# Redesigning a minibinder for a LysR family transcriptional regulator

The target was a LysR family transcriptional regulator from Pseudomonadota.

Target sequence: MIDFKALETLVWVATLRSFHRAAVKLNTTQPAVSQRIAQLETEIGARLLEREKRNVIPTEAGRHVLDYADRLLRLRAEMLH

Starting binder: EPPPTYDFGENEELYELREQLSERHLATRALEIQESTEREVADDGLSDDEVAEIVMKRMKAVLAELDAQ

Predicted structure:
């Protein structure tokens, strides 16, 4: 199932354009970040990220999921306040 | 037709601005700022560093506006 940890992981990888920097931000390892993204892609049924030269960029599906991730994470933050 | 791609290298200030926007749940806004800037300046002959400065200025403006509330 899709959870907030997976959505947060997508946000950081896509925003920082780096699996390594996302792993640092999330206090985890790069293999763990890659696994979370792969599992999320399986649950969505589409690739969410791709490489453009040296950059990690979101696919079209990734942009849609990312937009919902921003909204869901903001609402969670509001609920917990 | 894909937009021009710029290589901003290891720009730590840009990474910090992206982090601040994502912490405010504005990750898609950060992506939009960069992508729209790249499209806007595609034919202007700007260097990677010049485009990065424009992107960073725009991200700083968003953060400054949020902080002014």
């Amino acid at each position: 199932m899709i959870d907030f940890k997976a959505l947060e992981t997508l946000v950081w990888v896509a925003t920082l354009r780096s699996f390594h920097r996302a792993a640092v931000k999330l206090n985890t390892t790069q293999p763990a970040v890659s696994q979370r993204i792969a599992q999320l892609e399986t649950e969505i049924g589409a690739r969410l990220l791709e490489r453009e030269k040296r950059n990690v960029i979101p696919t079209e599906a990734g942009r849609h999921v990312l937009d919902y991730a921003d909204r869901l994470l903001r609402l969670r933050a509001e609920m917990l306040h | 037709e894909p937009p021009p791609t710029y290589d901003f290298g290891e720009n730590e200030e840009l990474y910090e601005l992206r982090e601040q926007l994502s912490e405010r749940h504005l990750a898609t806004r950060a992506l939009e700022i960069q992508e729209s800037t790249e499209r806007e300046v595609a034919d202007d002959g700007l260097s990677d560093d010049e485009v990065a400065e424009i992107v960073m200025k725009r991200m700083k403006a968003v953060l400054a506006e949020l902080d002014a509330q």

All structures and all effects of the replacements were inferred from computer predictions, not measured.

## T5P/R18Q/L26G

T5P/R18Q/L26G outperformed the starting binder in silico and became the working design. Binder R18, in helix 1, had rested against target T15, close to the positive charge of target R17. The neutral Q18 lay against target L16, and binder E38 formed a salt bridge with R17. In the binder's loops, P5 added target N55 to an existing contact with E52, while position 26 still only grazed target D70. Relief of charge repulsion is a plausible explanation, but the three replacements were not tested separately.

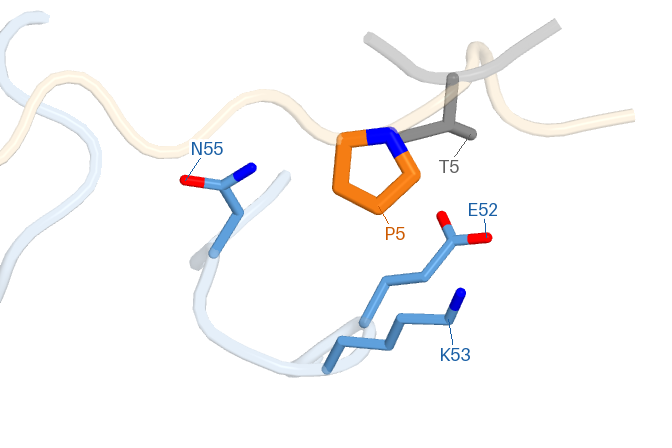
T5P beside target E52, K53 and N55, with the old side chain in gray, the new one in orange and target residues in blue. Throughout, dashed lines are the polar contacts of just the one model drawn; some don't hold up in repeat predictions, and the text doesn't count them.

## E10D/S22P/E35S

E10D/S22P/E35S was predicted to be severely damaging and was discarded. The variant could not be placed reliably on the target. Previously, binder E10 had paired with target R21, S22 had touched target W12 and hydrogen-bonded to T15, and E35 had paired with target R63. Proline may have distorted helix 1, and serine cannot make a salt bridge, though the blame cannot be divided.

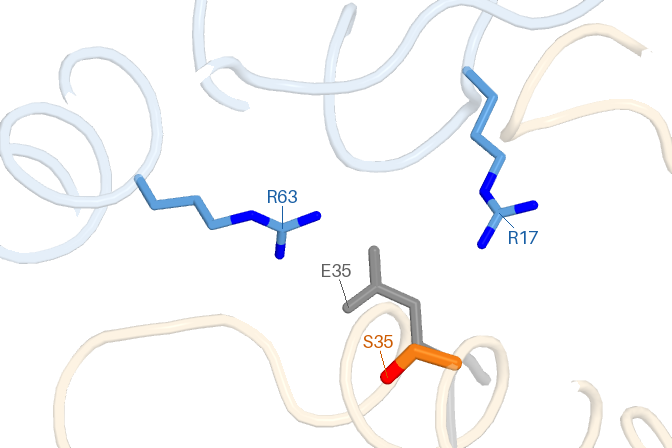
E35S near target R17 and R63, with the variant laid onto the earlier design's pose.

## E35D

E35D alone produced a large predicted loss, so glutamate stayed. The aspartate, in helix 2, still formed a salt bridge with target R63, but binder A27 lost contact with target V11. Aspartate is one methylene shorter, so maintaining the charge pair may have pulled the helix out of its preferred position.

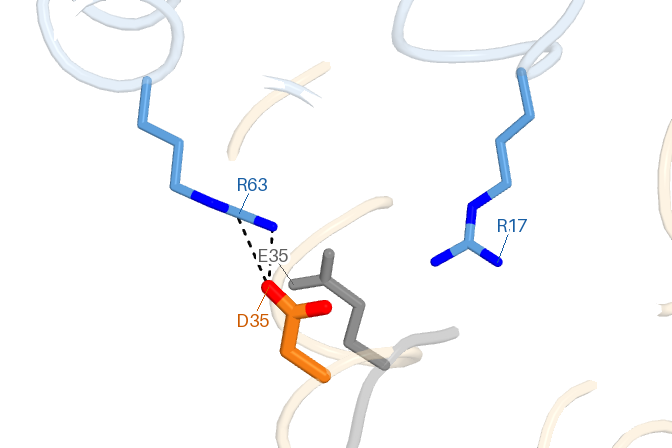
E35D with target R17 and R63.

## P3F

P3F was predicted to be advantageous and joined the working design. Proline, in the binder's N-terminal loop, had made no consistent contact, whereas phenylalanine lay against target E52, N55 and I57. Binder P5 and Y6 gave up their interactions with target N55. The surface covered by the large aromatic ring probably outweighed those losses.

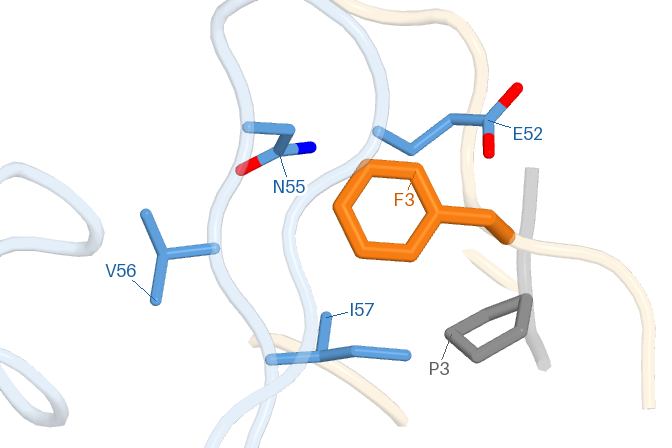
P3F among target E52, N55, V56 and I57, with the old binder laid onto the new pose.

## E38A

The E38A variant underperformed in silico and was dropped. Trimming this helix 2 glutamate to a methyl group removed its salt bridge with target R17. Binder Q34 picked up a hydrogen bond to that arginine, but a neutral partner apparently did not make up for a charged one.

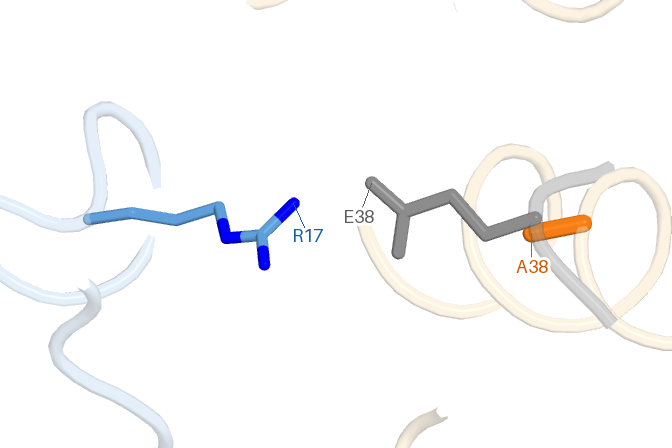
E38A beside target R17.

## E38N

E38N was expected to reduce affinity sharply and was not kept. Asparagine is polar but uncharged, and it too lost hold of target R17, although binder P5 and Y6 now reached that residue. The missing salt bridge probably contributed, but the contacts do not explain why asparagine fared worse than alanine.

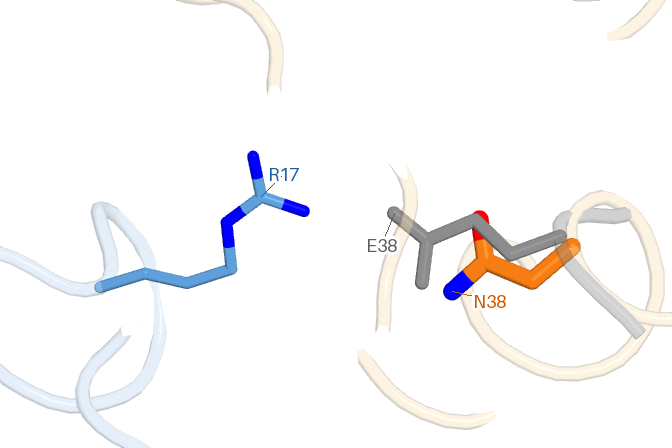
E38N beside target R17.

## A27V

A27V brought a large predicted loss, leaving alanine in place. At the start of helix 2, A27 had nestled against target V11 while its backbone hydrogen-bonded to target D70. Valine still touched V11, but the backbone bonds from binder positions 27 and 28 to D70 both disappeared, and binder S22 and E23 came away from target W12. The branched side chain was probably too bulky for such a close approach.

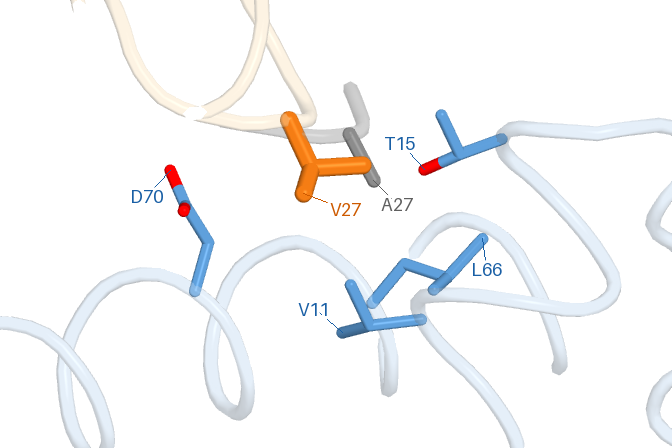
A27V surrounded by target V11, T15, L66 and D70.

## F3H

F3H was predicted to be damaging, and the working design retained F3. Histidine kept none of phenylalanine's contacts with target E52, N55 and I57. Although also aromatic, it is smaller and more polar, which suggests that this loop position benefited from hydrophobic bulk.

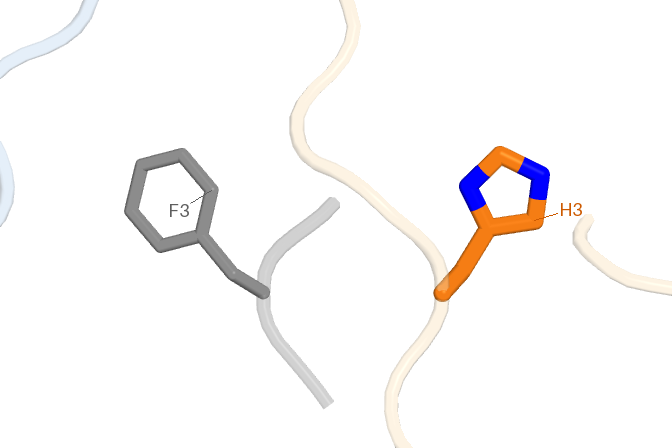
F3H with the old binder laid onto the new pose and no target residue near enough to draw.

## E35R

E35R underperformed badly in silico and was rejected. In the working design, E35 bridged to both target R17 and R63, whereas the variant had no dependable binding arrangement. Placing a positive side chain between two arginines presumably turned attraction into repulsion.

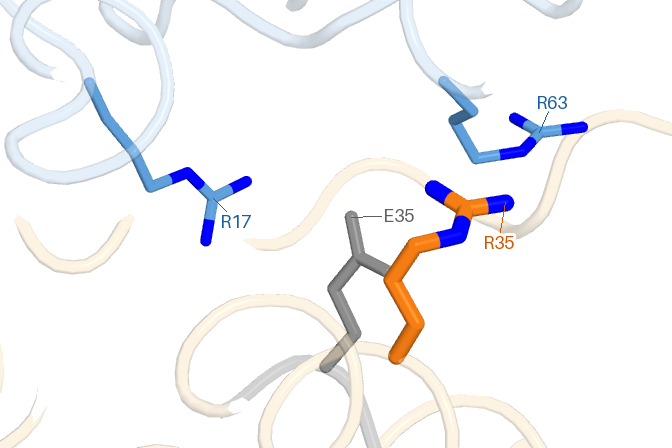
E35R with target R17 and R63.

## P4G/E38R

P4G/E38R gave a predicted loss and was set aside. Binder P4 had only brushed target N55, and glycine made no lasting contact. Arginine at position 38 abolished the salt bridge to target R17, and binder A27 and L31 lost their packing against target V11 and A14, respectively. The result fits the other replacements of E38, though a more flexible N-terminal loop may also have mattered.

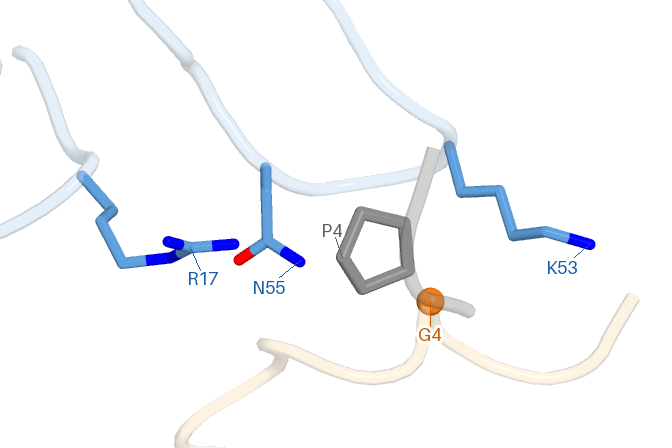
P4G near target R17, K53 and N55.

## E19R

A steep drop in affinity was predicted for E19R, so it was not adopted. Binder E19, in helix 1, had lain against target W12 and K25 and formed a salt bridge with the lysine. The variant yielded no trustworthy model of the complex, but repulsion from target K25 is a reasonable inference.

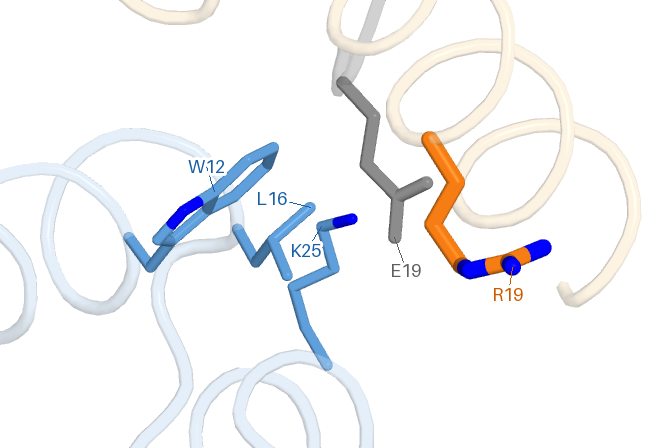
E19R with target W12, L16 and K25.

## E10D/G26L

E10D/G26L was predicted to be highly damaging, and neither replacement was retained. Both loop positions stayed at the fringe of the interface, residue 10 near target R21 and residue 26 near target D70. With leucine restored, binder H25 regained its original contacts with target L73 and R74, while binder A27 lost target V11. Glycine may allow a turn between the helices that seats helix 2 better, but a contribution from E10D cannot be excluded.

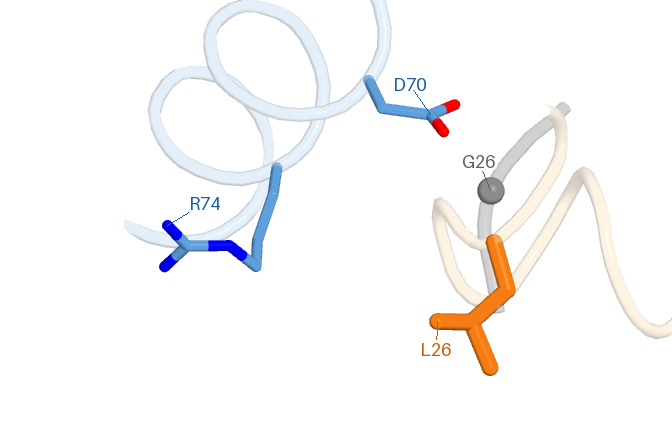
G26L near target D70 and R74.

## F3Y/E12A/E35A

F3Y/E12A/E35A led to a large predicted loss and went no further. Its position on the target was too uncertain to read contacts from. The alanines removed the acids that had paired with target R21 (binder E12) and with target R17 and R63 (binder E35). Tyrosine added a hydroxyl to the ring that had covered target E52, N55 and I57. The lost charges seem the likelier cause, although none of these replacements was tested alone.

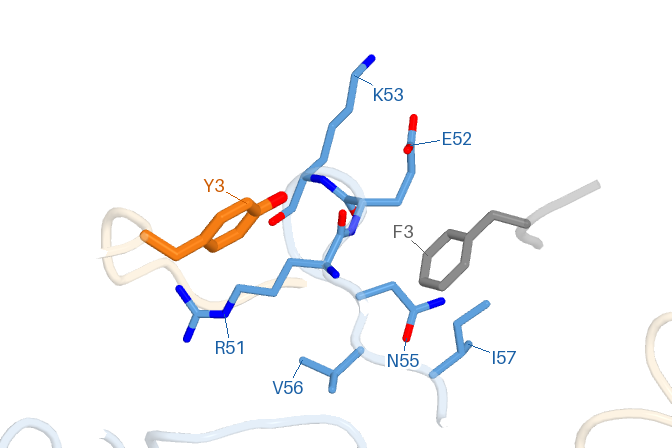
F3Y near target E52, N55, I57 and their neighbours, with the variant laid onto the earlier design's pose.

## F3P/Y15N/T28S

In silico, F3P/Y15N/T28S greatly underperformed the working design, which stayed unchanged. Returning to P3 gave up the phenylalanine contacts. In helix 1, the small N15 hardly reached target L16 and R21, where tyrosine had rested. In helix 2, S28 kept the backbone hydrogen bond to target D70 but lost the one from the side chain. The earlier P3F result suggests that position 3 explains part of the loss, while the shares of the other two are unknown.

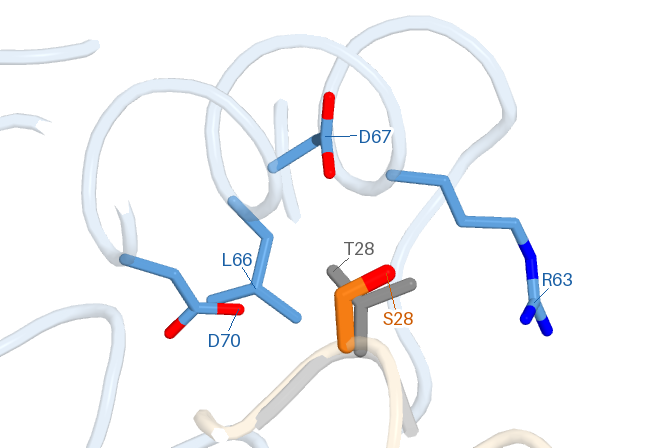
T28S with target R63, L66, D67 and D70.

## H25I/Q34L

H25I/Q34L was expected to enhance affinity and became the working design. At the end of helix 1, I25 only skimmed target R74, as histidine had. In helix 2, L34 lay against target R17, as glutamine had. Elsewhere, binder Y6 regained its backbone hydrogen bond to target N55, Q18 moved from target L16 to T15, and A27 lost target V11. Leucine favors helices and may suit the aliphatic stem of the arginine, but the contacts neither clearly explain the gain nor single out one replacement.

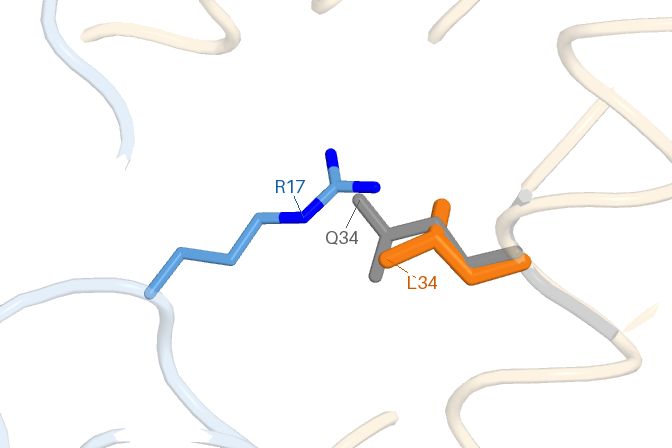
Q34L beside target R17.

## S22A

S22A was predicted to be tolerated, with essentially no change, and the working design kept serine. Alanine preserved the packing of helix 1 against target W12 and T15 but could not hydrogen-bond to T15. Either that bond contributed little, or alanine's stronger helix preference offset its loss.

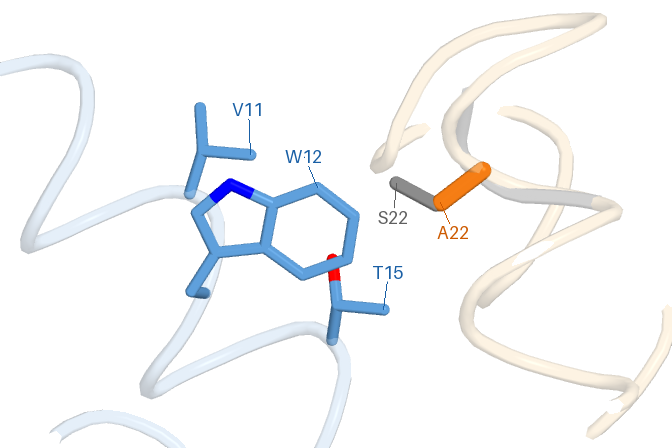
S22A with target V11, W12 and T15.

## The final design

The best design carried P3F/T5P/R18Q/H25I/L26G/Q34L. It far outperformed the starting binder in silico, and its interface was predicted with confidence.

Final binder: EPFPPYDFGENEELYELQEQLSERIGATRALEILESTEREVADDGLSDDEVAEIVMKRMKAVLAELDAQ

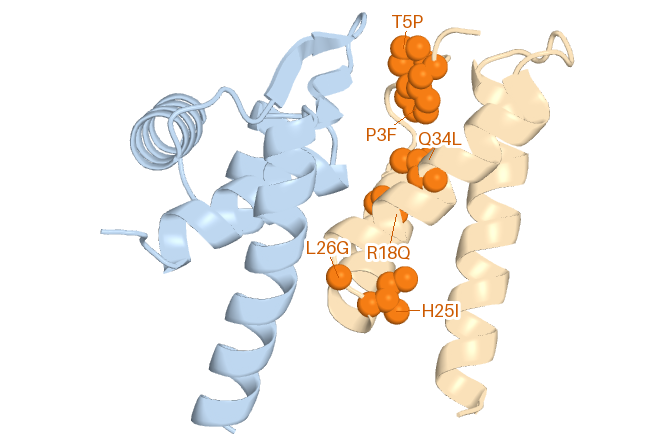
The whole final complex, with the target in pale blue, the binder in pale orange and the side chains that differ from the start as orange spheres.

## What this target wants from a binder

The predictions favor acidic side chains facing the target's basic residues. In the final model, binder D7 paired with target R54, E12 with target R21, E19 and E23 with target K25, E35 with target R63, and E38 with target R17. Single replacements support glutamate at binder positions 19, 35 and 38, and at 35 even aspartate fell far short.

At the centre of the interface, the models favor small binder residues: serine or alanine at 22 against target W12 and T15, and alanine at 27, which together with binder T28 hydrogen-bonded to target D70. Glycine at 26, neutral glutamine at 18 and threonine at 28 also appear useful, though only on the evidence of combined replacements.

Larger hydrophobic or aromatic groups were favored around that centre. Phenylalanine beat proline and histidine at binder position 3, although its partner shifted to target R17 in the final model, so its exact seat is uncertain. Binder Y15 covered target L16 and R21, and binder I25 and L34 were advantageous as a pair.

The predictions argue against reversing or removing the key negative charges, shortening E35 and crowding position 27, and probably against putting proline into helix 1.